Point mutants of a nanobody against ribosomal protein bS20

Target, bacterial small ribosomal subunit protein bS20: MPNIKSAIKRVQITRKRTLRNASLKSMLRTSIKKFHVTLQSGNLEAAERQLREAIRRIDKSVTKGILHRNAAARKKSRLTRKFQAAVKEQQTQQTA

Starting nanobody (VHH): EVQLVESGGGLVQAGGSLRLSCVASGITLGDGFTAWYRQPPGNERDWVATIILGNPDYADSVKGRFTVSRDNAKNTLYLQMNSLEPEDTATYYCWDLSHKIWGQGTLVTVSS

Predicted starting complex, target first:
Amino acid sequence: MPNIKSAIKRVQITRKRTLRNASLKSMLRTSIKKFHVTLQSGNLEAAERQLREAIRRIDKSVTKGILHRNAAARKKSRLTRKFQAAVKEQQTQQTA
Amino acid sequence: EVQLVESGGGLVQAGGSLRLSCVASGITLGDGFTAWYRQPPGNERDWVATIILGNPDYADSVKGRFTVSRDNAKNTLYLQMNSLEPEDTATYYCWDLSHKIWGQGTLVTVSS
């Protein structure tokens, strides 16, 4: 029975990581939802700030082992392309 | 006042490389949305690459060949273009969302 203290410590570390990961996932989902809502309203400047926040949270999720880096790259690309499409639409209206 | 100035364009043979620069004056690019576009002769301006918060993204036609980057100390946006093809011939423009401004453009000509 020489490693009972190590086993207890490992359980405590795992519990902390599980709670942290759930919080990070929730905050990520919220940041992405905020971005989409703001983008639909047409406020590109606010949506850009929210896009930056979503990107930061996606990158943190990779660092914490919550997202695989390939999944994170796909998420960032989809969000950025949606934003780029809205920017292009605004540019077309100004040019016309 | 506020302006973006592109440079680094020129004539290059297919397979070659060029590095474009876009220097901002009167504003700080920072972590904001900035992008490269290109306008081929007689055609519409097309998106090439975007960078926001150090996260780049690319049009499919240039992915793997072009690299966008930003040096905030020099207030400069870069586009490294490798393995150039004649279809990459265009005037290249940078764009800054915060001020909704374009640069004047720099011409890239890729000969076969």
């Amino acid at each position: 029975m020489p490693n009972i203290k190590s086993a207890i410590k490992r359980v405590q570390i795992t519990r902390k990581r599980t709670l942290r990961n759930a919080s990070l996932k929730s905050m990520l989902r919220t940041s992405i939802k905020k971005f989409h809502v703001t983008l639909q309203s047409g406020n590109l400047e606010a949506a850009e700030r929210q896009l930056r926040e979503a990107i930061r949270r996606i990158d943190k999720s990779v660092t914490k082992g919550i997202l695989h880096r390939n999944a994170a790259a796909r998420k960032k690309s989809r969000l950025t392309r949606k934003f780029q499409a809205a920017v292009k639409e605004q540019q077309t209206q100004q040019t016309a | 006042e506020v302006q973006l100035v592109e440079s680094g364009g020129g004539l290059v043979q297919a397979g070659g490389s060029l590095r474009l620069s876009c220097v901002a004056s009167g504003i700080t690019l920072g972590d904001g949305f900035t992008a490269w576009y290109r306008q081929p002769p007689g055609n519409e301006r097309d998106w090439v690459a975007t960078i926001i918060l150090g996260n780049p993204d690319y049009a499919d036609s240039v992915k793997g060949r072009f690299t966008v980057s930003r040096d905030n100390a020099k207030n400069t946006l870069y586009l490294q273009m490798n393995s150039l093809e004649p279809e990459d011939t265009a005037t290249y423009y940078c764009w800054d969302l915060s001020h909704k401004i374009w640069g004047q453009g720099t011409l890239v000509t890729v000969s076969s």

The site is a helical surface of bS20, where hydrophobic Leu44, Leu51, Ile55, Phe83 and Val87 lie among acidic Glu45 and Glu48, basic Arg52, Arg56, Lys76 and Arg81, and polar Ser77, Gln84 and Gln91. Residues are numbered sequentially along each chain, not by an antibody scheme. All structures and effects on binding described here are computed, not measured in a laboratory. Each mutant is made from, and compared with, the best design so far, called the reference. Mutations are always in the nanobody.

Mutant 1. Asp31→Trp replaces a CDR1 residue that only grazes the target's Arg52 and Arg56. The mutant ranks lower than the reference. Its binding mode cannot be modelled with confidence, but losing a negative charge beside these arginines is a plausible cost.

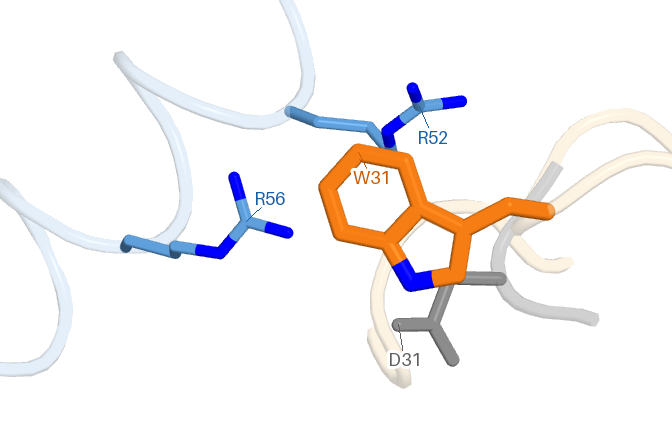
Asp31→Trp laid onto the reference pose near Arg52 and Arg56, with the old side chain gray, the new one orange and target residues blue. Only one of the repeated predictions is pictured each time, with dashes for its possible hydrogen bonds; the description keeps to bonds found in a majority of the models.

Mutant 2. Phe33→Asn alters a CDR1 residue that packs against the target's Glu48, Phe83 and Gln84 and hydrogen-bonds to Glu48 through its backbone. The mutation is predicted to destabilize the complex severely. No reliable pose emerges; a small polar amide probably cannot replace the ring against Phe83.

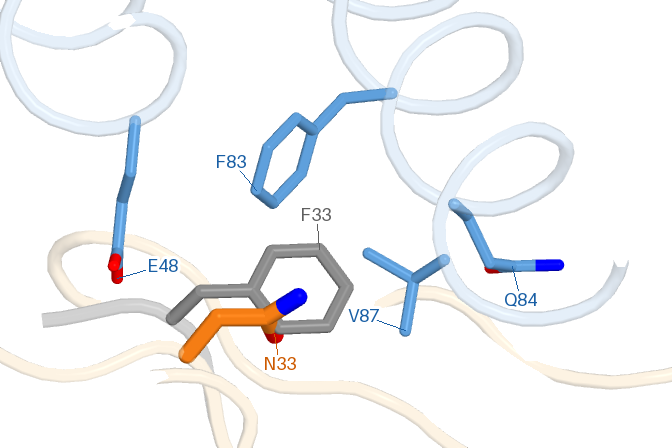
Phe33→Asn with the target's Glu48, Phe83, Gln84 and Val87.

Mutant 3. Gly32→Asp adds an acidic side chain in CDR1, where glycine lies just within reach of the target's Glu48 and Arg52. The score is essentially unchanged, and the mutation is not kept. Aspartate stays equally peripheral, with attraction to Arg52 perhaps offset by repulsion from Glu48.

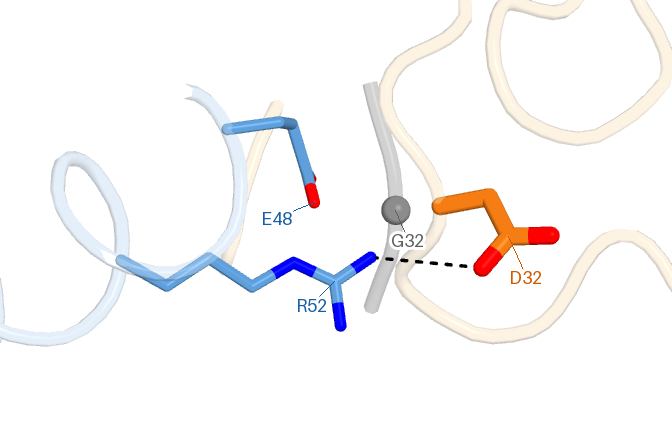
Gly32→Asp with the target's Glu48 and Arg52.

Mutant 4. Phe33→Ala removes the ring that rests on the target's Glu48, Phe83 and Gln84. This mutant is inferior by the score, and its pose is uncertain. Alanine is nonpolar but small, which suggests that the position needs the ring's bulk.

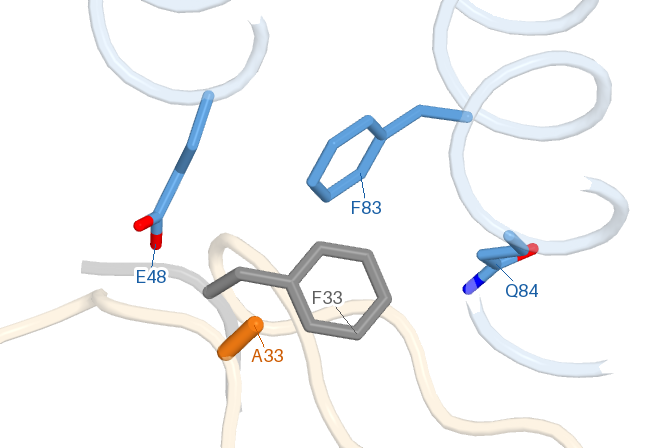
Phe33→Ala with the target's Glu48, Phe83 and Gln84.

Mutant 5. Asp31→Tyr returns to the aspartate at the fringe of the target's Arg52 and Arg56. It ranks lower. The model again finds no dependable pose, consistent with this basic patch preferring a small acid to a large aromatic group.

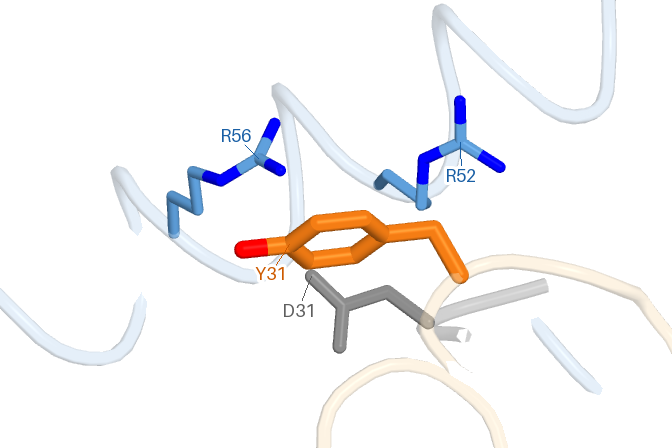
Asp31→Tyr laid onto the reference pose near the target's Arg52 and Arg56.

Mutant 6. Asn55→Phe exchanges a CDR2 residue that hydrogen-bonds to and packs against the target's Lys76. The mutation is predicted to stabilize the complex, and the mutant becomes the reference. The hydrogen bond disappears, while the ring lies against Lys76 and Ser77, and nanobody Asp57 stops packing on Ser77. Covering the lysine's hydrocarbon stem is probably worth more than an exposed hydrogen bond.

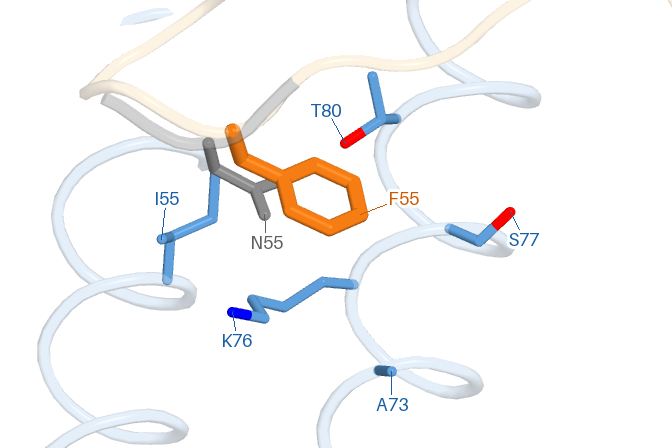
Asn55→Phe with the target's Ile55, Ala73, Lys76, Ser77 and Thr80.

Mutant 7. Leu97→Phe enlarges a CDR3 residue in contact with the target's Glu48 and Phe83. Superior by the score, it is carried forward with Phe55. The ring keeps those contacts and also reaches Leu44, Glu45 and Val87, apparently filling this hydrophobic patch more completely. Nanobody Trp47 also gains packing against Arg81.

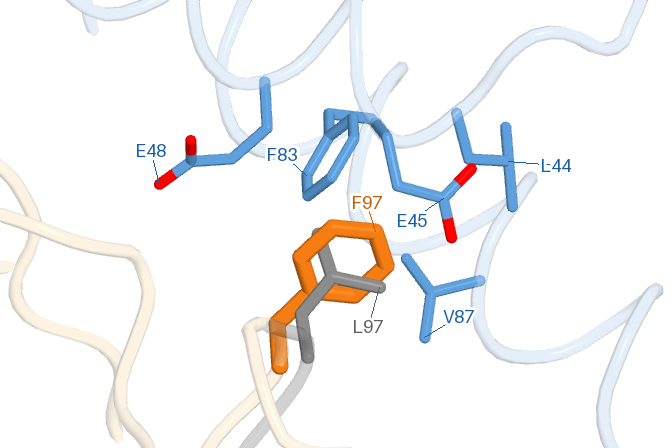
Leu97→Phe with the target's Leu44, Glu45, Glu48, Phe83 and Val87.

Mutant 8. Phe33→Tyr adds a hydroxyl to the ring on the target's Glu48, Phe83 and Gln84. The mutant ranks about level with the reference, which stands. Tyrosine retains Phe83 and Gln84 and reaches Val87 but leaves Glu48, while nanobody Trp47 and Ile52 exchange some partners. Preserving the ring seems sufficient.

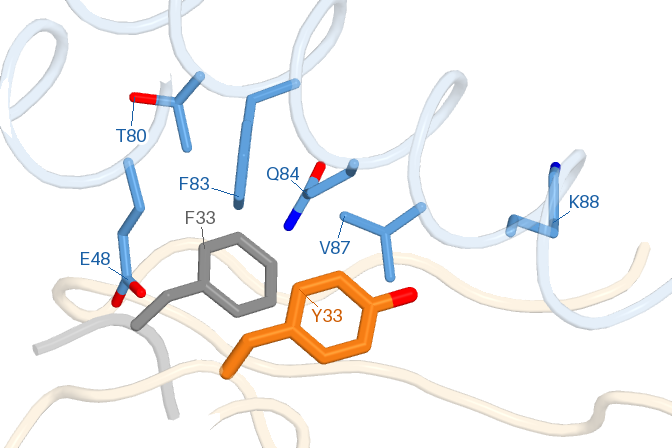
Phe33→Tyr with target residues including Glu48, Phe83, Gln84 and Val87.

Mutant 9. Leu53→Ala shortens a CDR2 side chain lying against the target's Arg52, Ile55 and Arg56. It ranks higher and joins Phe55 and Phe97 in the reference. Alanine still touches Arg52 and Ile55 but not Arg56, and nanobody Phe33 stops packing on Glu48. Lost contacts do not explain a gain, though leucine may have crowded Arg56, which forms a salt bridge with nanobody Asp31 in the new reference.

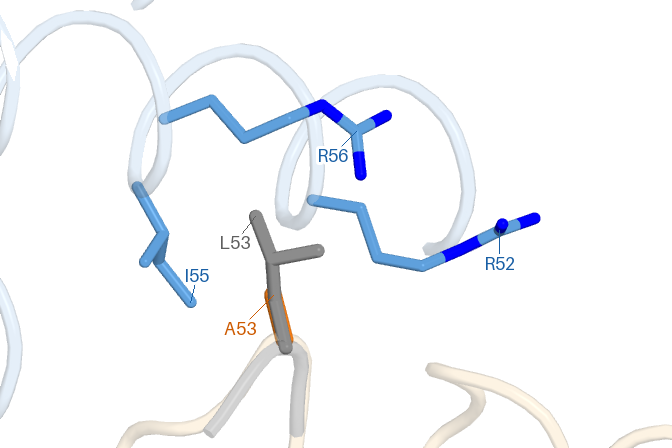
Leu53→Ala with the target's Arg52, Ile55 and Arg56.

Mutant 10. Tyr58→Gln changes a CDR2 residue whose backbone hydrogen-bonds to the target's Arg81. The score hardly moves, so tyrosine stays. Glutamine keeps the bond, as expected for a contact that needs no side chain, although nanobody Trp47 loses a hydrogen bond to Gln84.

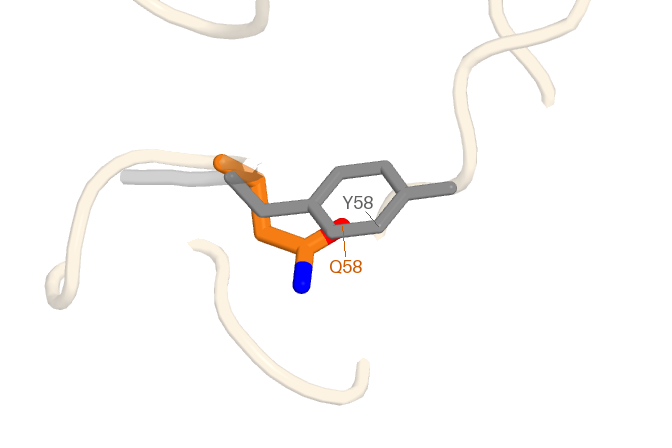
Tyr58→Gln, with no target residue near enough to be drawn.

Mutant 11. Phe33→Tyr is tested again, now alongside Ala53, where phenylalanine packs on the target's Phe83 and Gln84 and its backbone bonds to Glu48. The mutant ranks about the same and is set aside. Tyrosine keeps these contacts and adds packing on Glu48, but the nanobody loses Asp31's salt bridge and Trp47's hydrogen bond to Gln84. The hydroxyl appears to offer no net benefit.

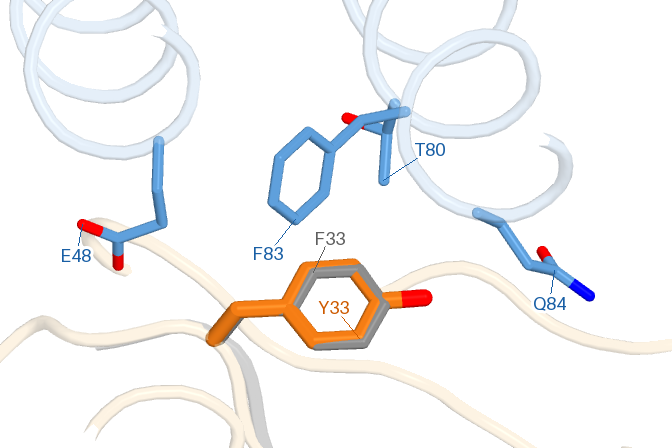
Phe33→Tyr with the target's Glu48, Thr80, Phe83 and Gln84.

Mutant 12. Phe97→Met puts a flexible chain in place of the ring spanning the target's Leu44, Glu45, Glu48, Phe83 and Val87. The result is inferior by the score. Methionine misses Glu45 and Val87, as leucine did, suggesting that a broad ring covers the patch better. Added packing by nanobody Phe33 and Phe55 does not compensate.

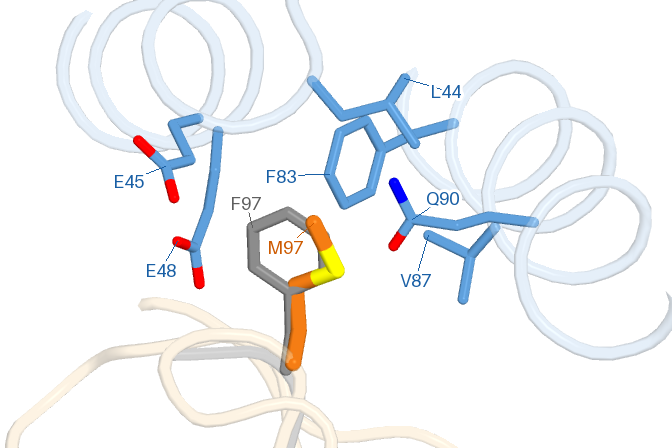
Phe97→Met with target residues including Leu44, Glu45, Glu48, Phe83 and Val87.

Mutant 13. Gly32→Gln places a neutral polar chain at the margin of the target's Glu48 and Arg52. It is neither superior nor inferior to any clear degree, and glycine is retained. Glutamine scarcely engages either residue and may remain in solvent, while nanobody Phe33 regains packing on Glu48.

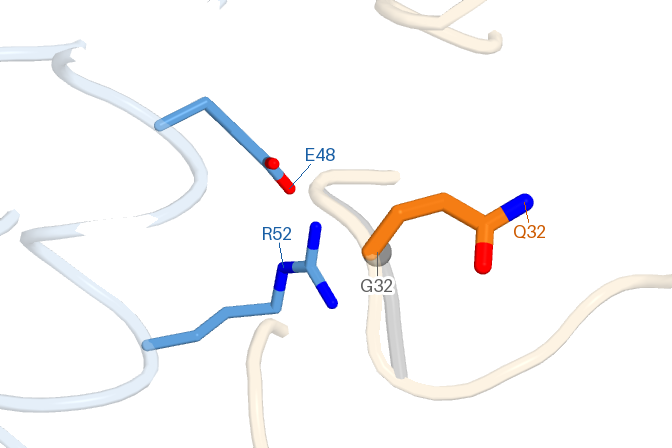
Gly32→Gln with the target's Glu48 and Arg52.

Mutant 14. Gly32→Leu puts a branched hydrophobic chain at that same margin of Glu48 and Arg52. The mutant ranks far lower. Leucine only brushes Arg52, and the nanobody loses both Asp31's salt bridge and Ile52's packing on the target's Ile55. Since aspartate and glutamine are tolerated, the likely problem is a greasy group in charged surroundings, which may displace the loop.

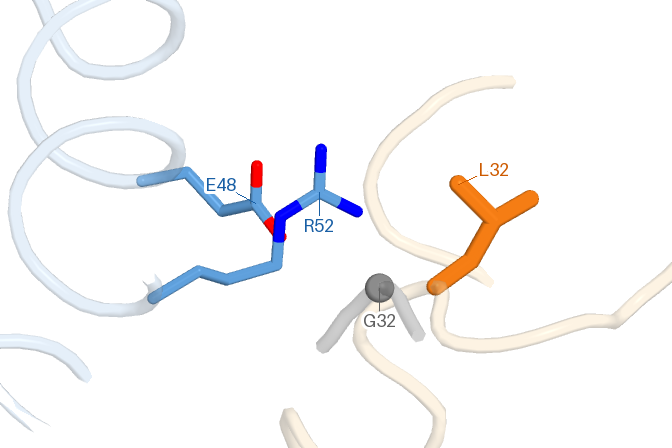
Gly32→Leu with the target's Glu48 and Arg52.

Mutant 15. Ile52→Met alters a CDR2 residue seated against the target's Glu48, Leu51, Arg52 and Ile55. The predicted effect is to destabilize the complex. Methionine touches the same residues, though neighboring nanobody Ala53 loses contact with Arg52. The contacts explain little; the stiffer, branched isoleucine may simply fit better.

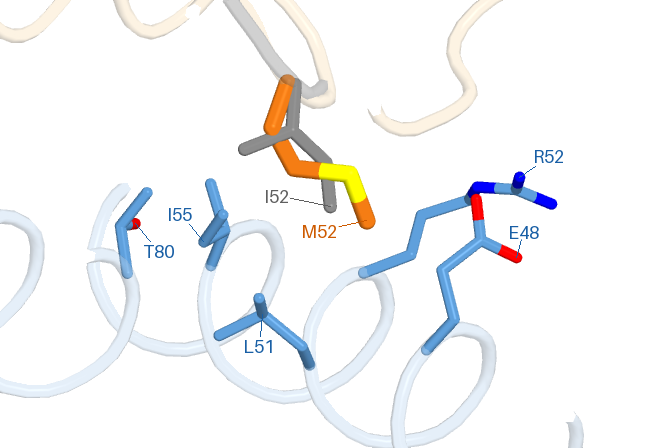
Ile52→Met with the target's Glu48, Leu51, Arg52, Ile55 and Thr80.

Mutant 16. Phe97→Tyr adds a hydroxyl to the ring covering the target's Leu44, Glu45, Glu48, Phe83 and Val87. It ranks below the reference. Tyrosine trades packing on Glu45 for a hydrogen bond to its backbone, and nanobody Trp95 and Trp102 both lose contact with Gln91. Accommodating the hydroxyl may pull CDR3 and the adjoining framework out of position.

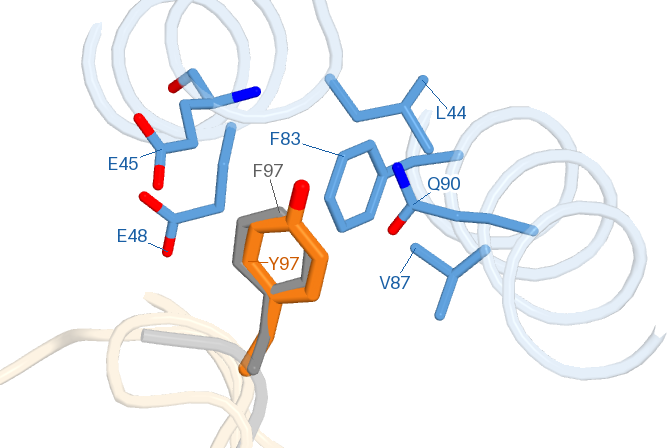
Phe97→Tyr with target residues including Leu44, Glu45, Glu48, Phe83 and Val87.

The best design overall is mutant 9, which carries Leu53→Ala, Asn55→Phe and Leu97→Phe. It ranks far higher than the starting nanobody, and its interface is predicted with confidence.

Final sequence: EVQLVESGGGLVQAGGSLRLSCVASGITLGDGFTAWYRQPPGNERDWVATIIAGFPDYADSVKGRFTVSRDNAKNTLYLQMNSLEPEDTATYYCWDFSHKIWGQGTLVTVSS

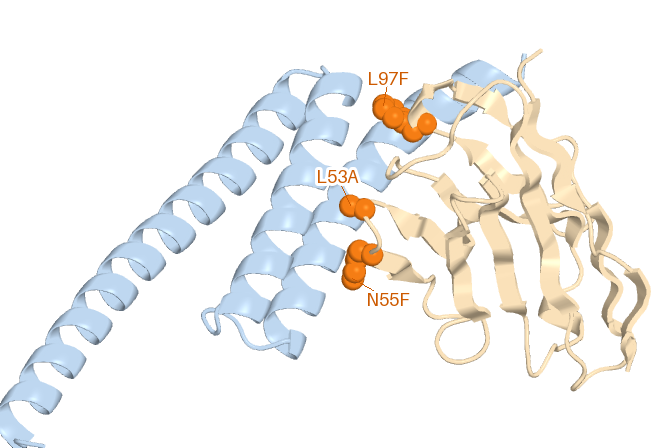
The final complex, with the target pale blue, the nanobody pale orange and the side chains that differ from the start as orange spheres.

The predictions favor a binder that covers this target's nonpolar surfaces with well-fitted side chains. Position 33 needs an aromatic ring, Phe or Tyr, against the target's Phe83 and Gln84. Position 97 does best with Phe across Leu44, Phe83 and Val87, and position 55 with Phe along Ile55, Lys76 and Ser77. Nearby, Ile is preferred to Met at position 52, and a small Ala to Leu at 53.

Around this core, the modelled nanobody pairs Asp31 with the target's Arg56, Asp57 with Arg81 and Lys100 with Glu45. Its Trp47 and Thr50 hydrogen-bond to Gln84, and Tyr37, Trp95 and Trp102 meet Gln91; of these supporting residues, only Asp31 is probed by mutation. Position 58 contributes through its backbone and accepts Tyr or Gln, while position 32 accepts Gly, Asp or Gln. The predictions argue against large aromatics at 31, leucine at 32, small side chains at 33, and a flexible chain or added hydroxyl at 97.